Mutating a minibinder against MraZ

Our starting design is a 64-residue, three-helix minibinder set against MraZ, the division/cell wall cluster transcriptional repressor from Brachymonas. The structures and binding outcomes we will see are all in silico predictions, with nothing measured.

The target sequence is: MLLEGASTIAVDAKGRIAIPARYRDDLEQVCEGKLHITRHFREDCLLLFPENEWVTFRTMVAAWPNSAAWQKRRILGNAMPVELDTASRILLSPDLREEVQMGREAKIIGNGSHFEIWDLALFKAKDAASMQQPDPEFLDNLSF

The starting binder is: SFDIDAILDLAFYLWFLAKHNSKNAKEVIEKVLEEVEKNYDGDDDDMKWLMKFLEKLLKKLQKN

Folding the sequences together gives this model.
Amino acid sequence: MLLEGASTIAVDAKGRIAIPARYRDDLEQVCEGKLHITRHFREDCLLLFPENEWVTFRTMVAAWPNSAAWQKRRILGNAMPVELDTASRILLSPDLREEVQMGREAKIIGNGSHFEIWDLALFKAKDAASMQQPDPEFLDNLSF
Amino acid sequence: SFDIDAILDLAFYLWFLAKHNSKNAKEVIEKVLEEVEKNYDGDDDDMKWLMKFLEKLLKKLQKN
């Protein structure tokens, strides 16, 4: 399963979001609607993994170097299981919403193995600022 | 930017690329490993970790 595409979605008064219907069948088949959510180690966005993908990602994070202790803490310390309800919704805890400044509208983005979930206003501001992703060729210049 | 954050961004990206076995994943990871090896002076534990991580990714891709 390869998660792709982007959608603007609402965050309801209880903090629930509806995962776009186009993903429902795949998520039921692959992970029985069982997912894990956490925050990114640096960016103010949430990462939402199908449970099978979470297991492999968690294993990679556990092997991160000692210098990444805070980054590891942010991912593992904020991690929690969530499950799609019958309306394809998941609940974002108040703590997670605070962590990423989640308002009433979110941008959900498929990123292959997982979703990114951003507050819509923050996403638009970040996109406009054009923060460059590390490029594989970035190491060729060694501008660390 | 902090070196560790950049290293983790790169590691996460390459892990994803390898996991999905994209057409150029092996080539990209080999090139990154080569550049890291050229500049490794034996003193940087984060770079040492990165080299080991990339070697593990390549072993998985070559096995398939």
């Amino acid at each position: 399963m390869l998660l792709e595409g982007a959608s603007t979605i609402a965050v309801d008064a209880k903090g629930r979001i509806a995962i776009p219907a186009r993903y429902r069948d795949d998520l039921e088949q692959v992970c029985e609607g069982k997912l894990h959510i956490t925050r990114h180690f640096r960016e103010d966005c949430l990462l939402l993994f199908p449970e099978n993908e979470w297991v492999t990602f968690r294993t990679m994070v556990a092997a991160w170097p000692n210098s990444a202790a805070w980054q590891k803490r942010r991912i593992l310390g904020n991690a929690m299981p969530v499950e799609l309800d019958t309306a394809s919704r998941i609940l974002l805890s108040p703590d997670l919403r605070e962590e990423v400044q989640m308002g009433r509208e979110a941008k959900i983005i498929g990123n292959g193995s997982h979703f990114e979930i951003w507050d819509l206003a923050l996403f638009k501001a970040k996109d406009a600022a054009s923060m460059q992703q590390p490029d594989p060729e970035f190491l060729d210049n060694l501008s660390f | 930017s902090f070196d560790i954050d950049a290293i983790l961004d790169l590691a996460f990206y390459l892990w994803f690329l390898a996991k999905h076995n994209s057409k150029n994943a092996k080539e990209v990871i080999e090139k990154v490993l080569e550049e890291v090896e050229k500049n490794y002076d034996g003193d940087d534990d984060d770079m040492k970790w990165l080299m080991k991580f990339l070697e593990k990714l390549l072993k998985k891709l070559q096995k398939n």

The binder's first helix lies along the target, presenting Ile4, Leu8, Phe12, Trp15 and Phe16, with polar contacts from Asp5, Asp9 and Lys19. From its third helix, Asp46, Trp49 and Phe53 meet the target's stretch from Met60 to Ser67. Each candidate is made from, and compared with, the best design so far, which we call the parent sequence.

Candidate 1. It seems that Asp3Met, placed in the parent sequence, is inconsequential for predicted binding. Asp3, in the binder's opening loop, only grazes the target's Phe144, whereas methionine rests against the target's Phe138. A flexible nonpolar chain suits an aromatic neighbor, but the contact brings no evident gain, and we keep aspartate.

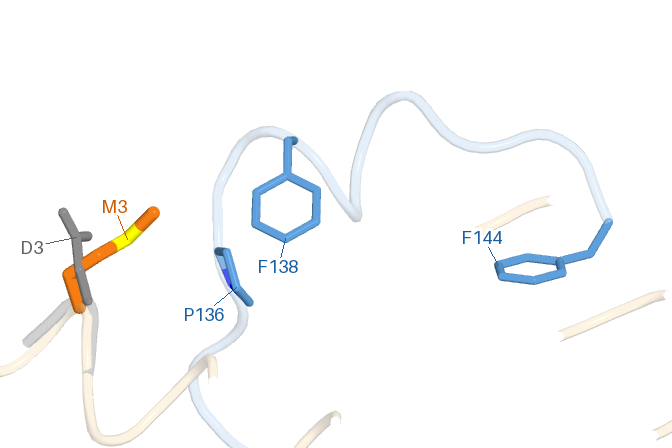
Asp3Met is shown near the target's Pro136, Phe138 and Phe144, with the old side chain gray, the new one orange and target residues blue. These views use one predicted model apiece and draw its polar contacts as dashes; the description keeps to bonds found in a majority of the models.

Candidate 2. Phe12Tyr/Asp46Glu may render the binder less potent than the parent sequence, by prediction. Phe12, midway along helix 1, lies against the target's Phe57 and His114. Tyrosine keeps both, reaches the target's Met60 and hydrogen-bonds to His114. On helix 3, the longer Glu46 retains aspartate's hydrogen bond to the target's Ser67. The added contacts do not explain the decline, and this pair alone cannot tell us which mutation is responsible. We keep neither.

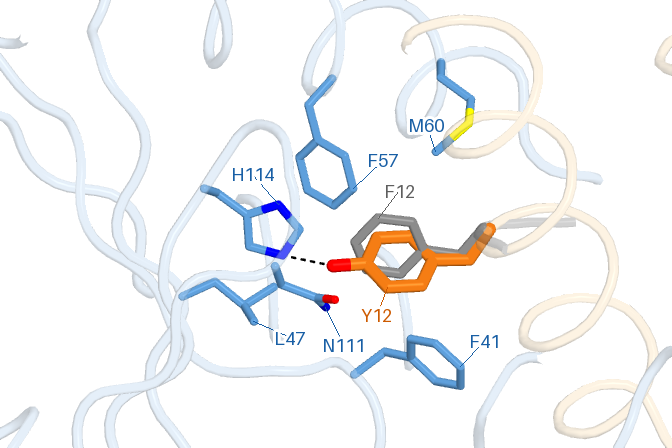
Phe12Tyr is shown among the target's Phe41, Phe57, Met60 and His114.

Candidate 3. Benchmarked against the parent sequence, the Leu61Asn variant ranks about equally for predicted binding. Neither leucine nor the polar asparagine makes lasting contact with the target from this spot late in helix 3. Elsewhere, the binder's Phe2 and Leu10 meet the target's Phe138, and its Phe16 meets the target's Leu2, without apparent benefit. Leucine stays.

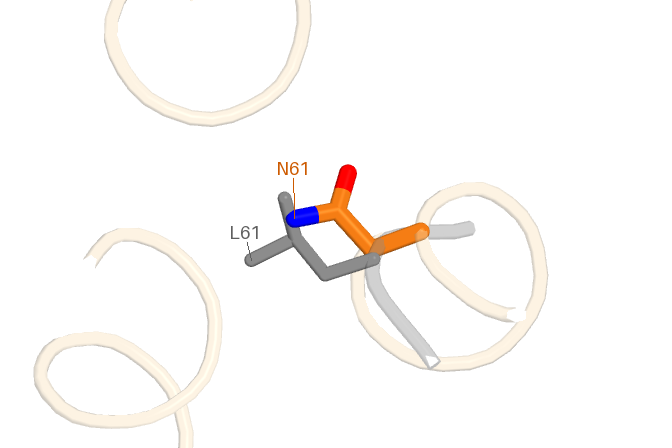
Leu61Asn is shown, with no target residue close enough to draw.

Candidate 4. Against the parent sequence, Ile4Asn is predicted to leave us with a far poorer binder. Ile4, at the start of helix 1, nestles against the target's loop residues Ser67 and Ala68. With asparagine, the binder cannot be placed reliably, so we have no new contacts to read. An amide is plausibly a poor substitute for a branched surface against that small alanine. We discard it.

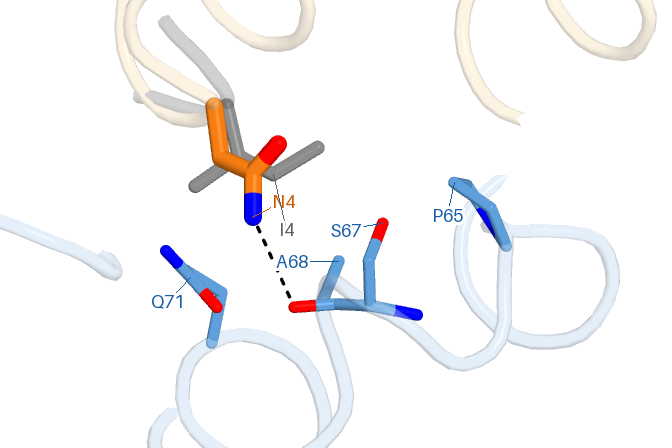
Ile4Asn is shown beside the target's Pro65, Ser67, Ala68 and Gln71.

Candidate 5. For Ile4Gly, the predicted affinity is flagged as sharply down. Glycine removes the side chain that meets the target's Ser67 and Ala68, and again no dependable binding mode emerges. Glycine also tends to loosen helices, so lost packing and a frayed helix could both contribute. Isoleucine stays.

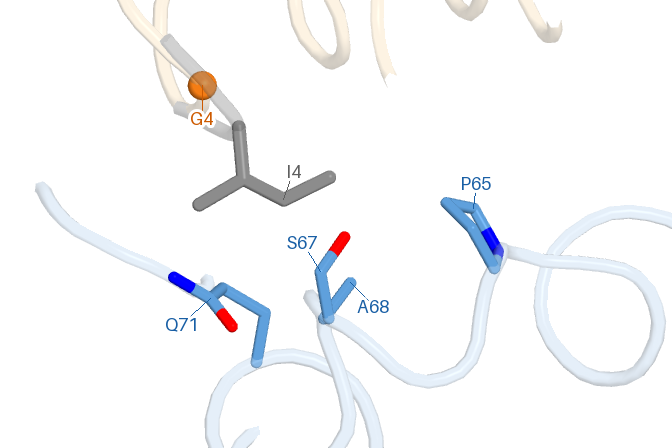
Ile4Gly is shown beside the target's Pro65, Ser67, Ala68 and Gln71.

Candidate 6. Lys31Met appears to make little difference to predicted binding. Lys31, on helix 2, has no persistent partner on the target, while the uncharged methionine reaches Ser143 near the end of the target chain. The binder also gains contacts from Phe2, Phe16 and Glu35 to the target's Phe138, Leu2 and Leu142, respectively. These peripheral additions seem to count for little, and the parent sequence stands.

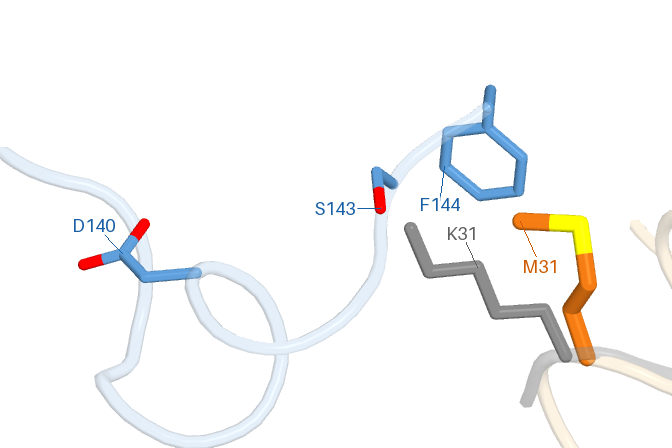
Lys31Met is shown near the target's Asp140, Ser143 and Phe144.

Candidate 7. Asp5Asn/Asp41Gly may render the binder more potent than the parent sequence, according to the prediction. Asp5, on helix 1, touches the target's Arg42 and hydrogen-bonds to its Gln71. Asparagine, similar in shape but neutral, keeps both and adds the target's Phe41. The binder's position 41 lies in a loop and stays clear of the target as either residue. Elsewhere, the binder's Phe2 and Leu10 meet the target's Phe138, and its Val28 meets Phe144. An amide may sit more comfortably than a charge beside an aromatic ring, or glycine may ease the loop's turn, but we cannot divide the credit. Both mutations enter the parent sequence.

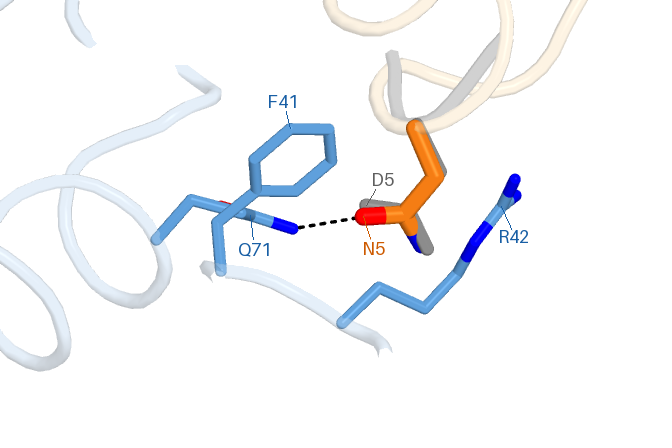
Asp5Asn is shown with the target's Phe41, Arg42 and Gln71.

Candidate 8. Benchmarked against this new parent sequence, the Leu8Asp variant ranks far lower for predicted binding. Leu8, on helix 1, sits among the target's Phe41, Trp64, Ala68 and Gln71, a largely nonpolar pocket. The aspartate variant has no trustworthy placement. Burying a short, charged side chain there would mean stripping away its water with little in return, a likely reason for the loss. We keep leucine.

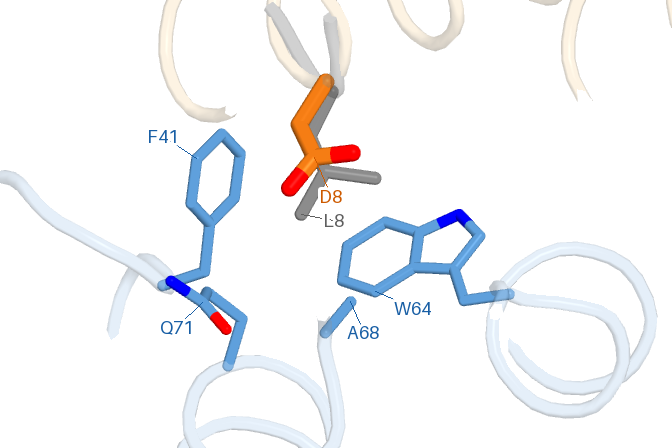
Leu8Asp, with the variant laid onto the earlier design's pose, is shown among the target's Phe41, Trp64, Ala68 and Gln71.

Candidate 9. Ile4Val/Leu8Arg is predicted to leave the binder much poorer than the parent sequence. Ile4 now touches just the target's Ala68, and valine shortens it by one carbon. Arginine brings a long, positively charged chain to Leu8's pocket beside the target's Phe41 and Trp64. The complex is too uncertain to yield contacts. Arginine is the likelier culprit on chemical grounds, though valine is not tested alone. Both are dropped.

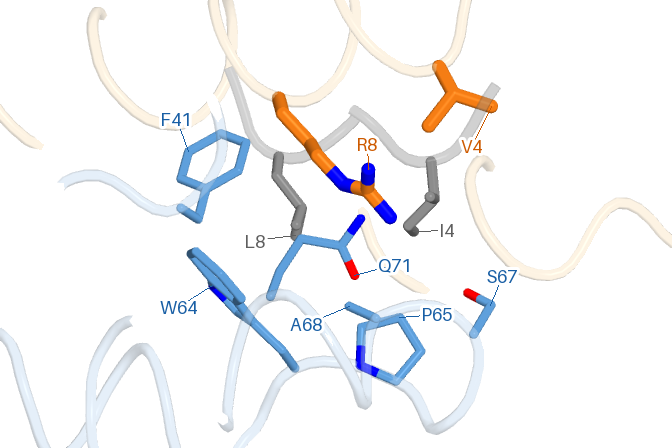
Ile4Val/Leu8Arg is shown with the target's Phe41, Trp64, Ser67, Ala68 and Gln71.

Candidate 10. For Phe12Tyr on its own, the predicted affinity points down. As before, tyrosine preserves the contacts with the target's Phe57 and His114, adds Met60 and hydrogen-bonds to His114. So this mutation can lower the prediction without Asp46Glu. Perhaps the hydroxyl crowds the site, or costs more to bury than its hydrogen bond repays. The parent sequence is unchanged.

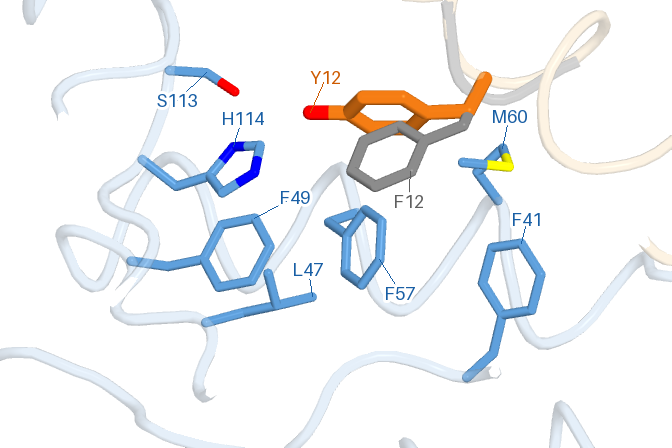
Phe12Tyr is shown among the target's Phe41, Phe49, Phe57, Met60 and His114.

Candidate 11. It seems that Glu35Gln is neutral for predicted binding. Glu35, on helix 2, brushes the target's Asn141 and Leu142, and glutamine brushes only Leu142. The binder's Val28 and Val32 lose touch with the target's Phe144, and its Asn5 with the target's Phe41. Neither the charge nor those contacts appear essential, and we stay with glutamate.

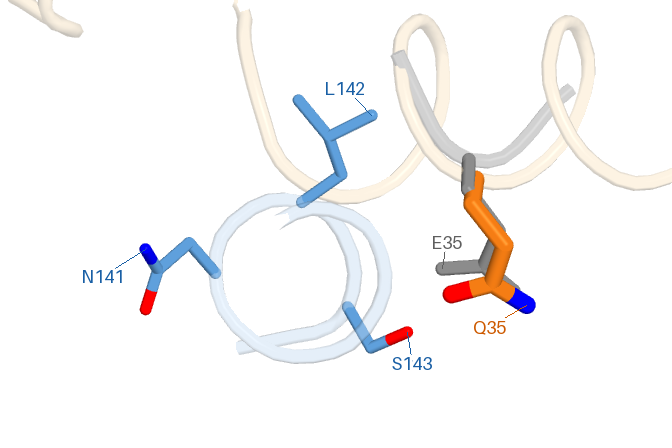
Glu35Gln is shown near the target's Asn141, Leu142 and Ser143.

Candidate 12. Phe2Val/Trp49Val may, as modelled, render the binder far less potent than the parent sequence. Phe2, in the opening loop, leans on the target's Phe138. Trp49, on helix 3, covers the target's Trp64 and Pro65 and hydrogen-bonds to the backbone of its Ala63. With two valines, no convincing complex forms in the model. Valine has neither tryptophan's broad ring nor its hydrogen-bond donor, which makes position 49 a natural suspect, but the two losses are not separated. Both aromatics stay.

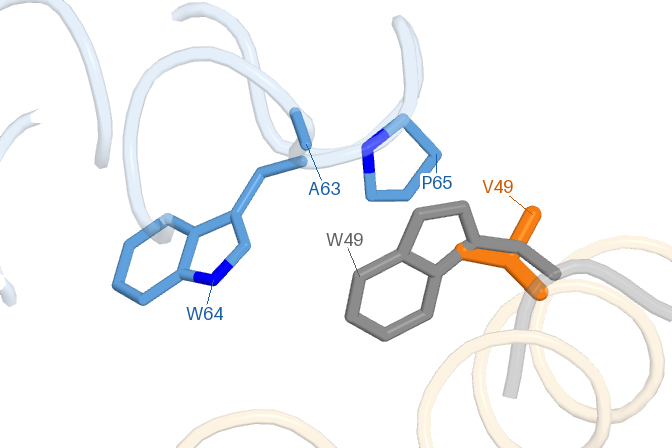
Trp49Val is shown with the target's Ala63, Trp64 and Pro65.

Candidate 13. Set beside the parent sequence, the Ile4Thr/Phe16Met variant ranks roughly level for predicted binding. Threonine holds isoleucine's contact with the target's Ala68 and also touches Ser67. Further along helix 1, Met16 trades phenylalanine's contacts with the target's Gly112 and Ser113 for His114. Threonine is polar but, like isoleucine, branches at its first side-chain carbon and carries a methyl group. That shape may be what asparagine and glycine lack, although the second mutation could mask a cost. Neither is carried forward.

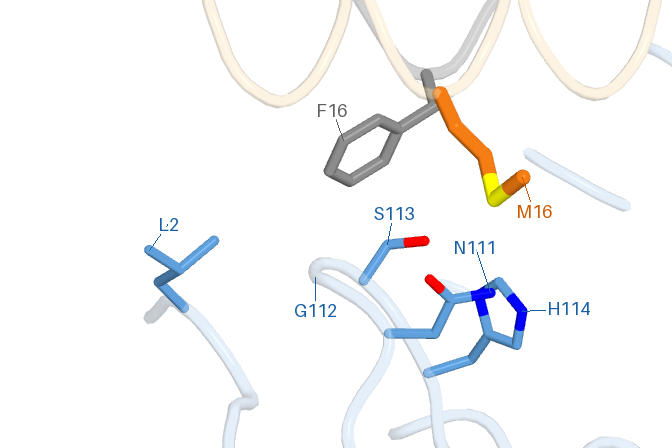
Phe16Met is shown near the target's Gly112, Ser113 and His114.

Candidate 14. Against the parent sequence, Ile4Glu/Leu8Lys is predicted to give a far weaker binder. Two nonpolar side chains become charged, one facing the target's Ala68 and the other in the pocket by its Phe41 and Trp64. The binder's position can no longer be assigned with confidence. We cannot apportion the loss, but it fits a patch that disfavors buried charge of either sign. We discard both.

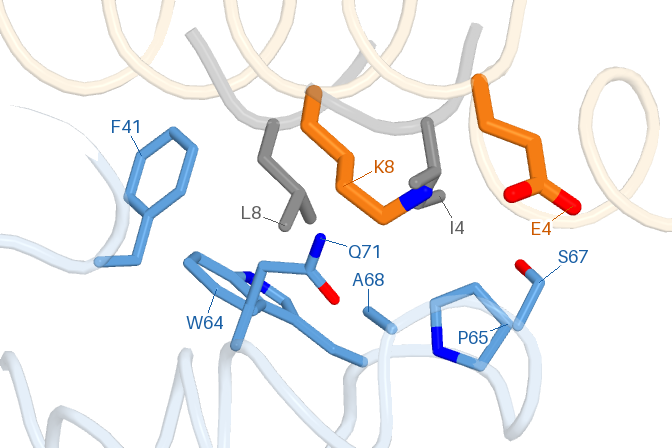
Ile4Glu/Leu8Lys is shown with the target's Phe41, Trp64, Ser67, Ala68 and Gln71.

Candidate 15. For Phe12Ile, the predicted affinity is flagged as strongly up. Where phenylalanine lies against the target's Phe57 and His114, isoleucine engages its Phe41 and Trp64, the same rings that Leu8 touches. The binder's Phe16 leaves the target's Gly112 and takes over Phe57 and His114, while its Lys19 gains a hydrogen bond to the target's Thr56. We can infer that a compact aliphatic side chain lets the helix seat better, which would also fit the decline with the bulkier tyrosine. Ile12 joins the parent sequence.

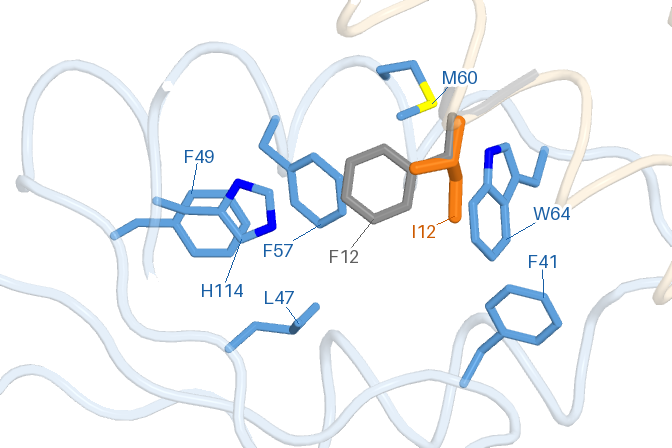
Phe12Ile is shown among the target's Phe41, Phe57, Trp64 and His114.

Candidate 16. Ile4Asn/Ala6Phe, placed in the updated parent sequence, seems highly unfavorable to predicted binding. Asn4 gives up the contact with the target's Ala68 and hydrogen-bonds to its Gln71 instead. Phe6, also on helix 1, meets the target's Phe138 just as alanine does. The binder's Ile12, His20 and Glu35 pick up the target's Phe57, Ser113 and Phe138, respectively, to no avail. The result echoes Ile4Asn alone and suggests that a hydrogen bond cannot replace the fit against Ala68, though Phe6 may contribute. Neither is kept.

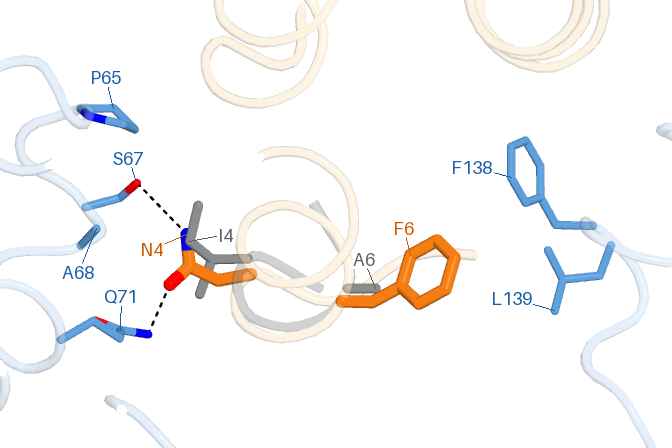
Ile4Asn/Ala6Phe is shown with the target's Ala68, Gln71 and Phe138.

Candidate 17. Val32Thr may leave the binder about as potent as the parent sequence in the prediction. Val32, on helix 2, just skims the target's Leu142. Threonine swaps a methyl for a hydroxyl and has no regular target contact. There is apparently little here to lose, and valine remains.

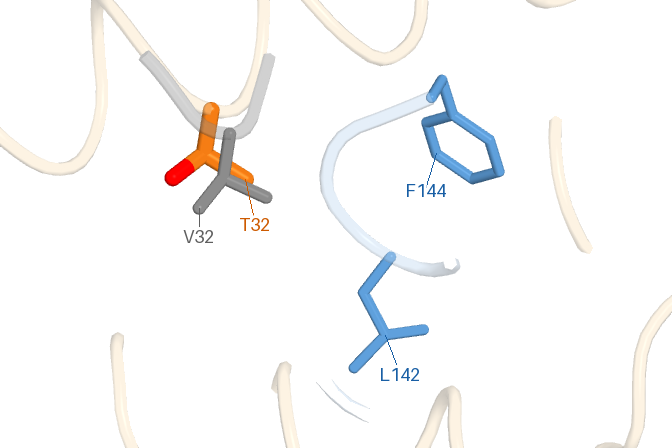
Val32Thr is shown near the target's Leu142 and Phe144.

Candidate 18. Benchmarked against the parent sequence, the Phe16Gln variant ranks about the same for predicted binding. Phenylalanine rests on the target's Phe57 and His114, whereas glutamine lies against its Ser113 and hydrogen-bonds to the backbone of Asn111 and Ser113. The binder's Ile12, Trp15 and Lys19 gain packing with the target's Phe57, Ser113 and Glu53, respectively. An amide suits accessible loop backbone, so polar contacts may offset the lost ring. We retain phenylalanine.

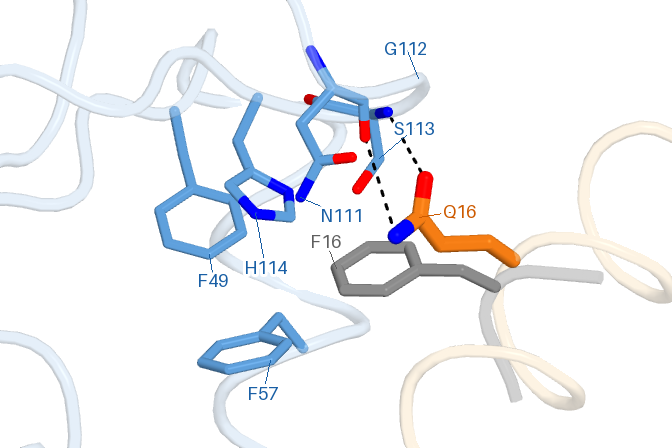
Phe16Gln is shown with the target's Phe57, Asn111, Ser113 and His114.

The best design overall is candidate 15, which carries Asp5Asn/Phe12Ile/Asp41Gly and is predicted to bind far better than the start, with a confidently modelled interface.

Its sequence is: SFDINAILDLAIYLWFLAKHNSKNAKEVIEKVLEEVEKNYGGDDDDMKWLMKFLEKLLKKLQKN

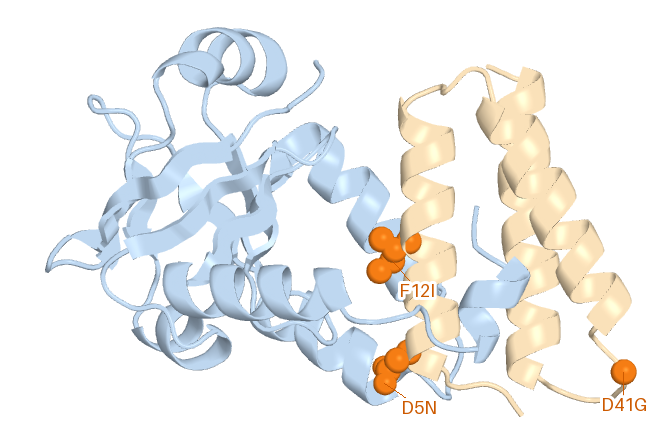
The whole final complex is shown with the target pale blue, the binder pale orange and the side chains that differ from the start as orange spheres.

So what does this target want? The predictions favor nonpolar, aliphatic side chains on helix 1, with Leu8 and Ile12 against the target's Phe41 and Trp64. They favor a branched residue at binder position 4 beside the target's Ala68, either isoleucine or possibly threonine. Asn5, hydrogen-bonded to the target's Gln71, is favored together with Gly41. Binder position 16 is permissive, accepting phenylalanine, glutamine and, in a pair, methionine.

Around that core, the binder's Trp49 covers the target's Trp64 and Pro65, its Trp15 and Phe53 meet the target's Met60, and its Asp9 and Lys19 form salt bridges with the target's Arg42 and Glu53. None of these is mutated alone, so their individual worth is unknown.

The predictions disfavor charge at binder position 8, asparagine or glycine at 4, aromatic rings at 12, especially tyrosine, and shrinking Phe2 and Trp49 together. Changes facing the end of the target chain from binder positions 3, 31, 32 and 35 make little difference. Above all, they favor a close fit at the target's aromatic patch over simply adding contacts.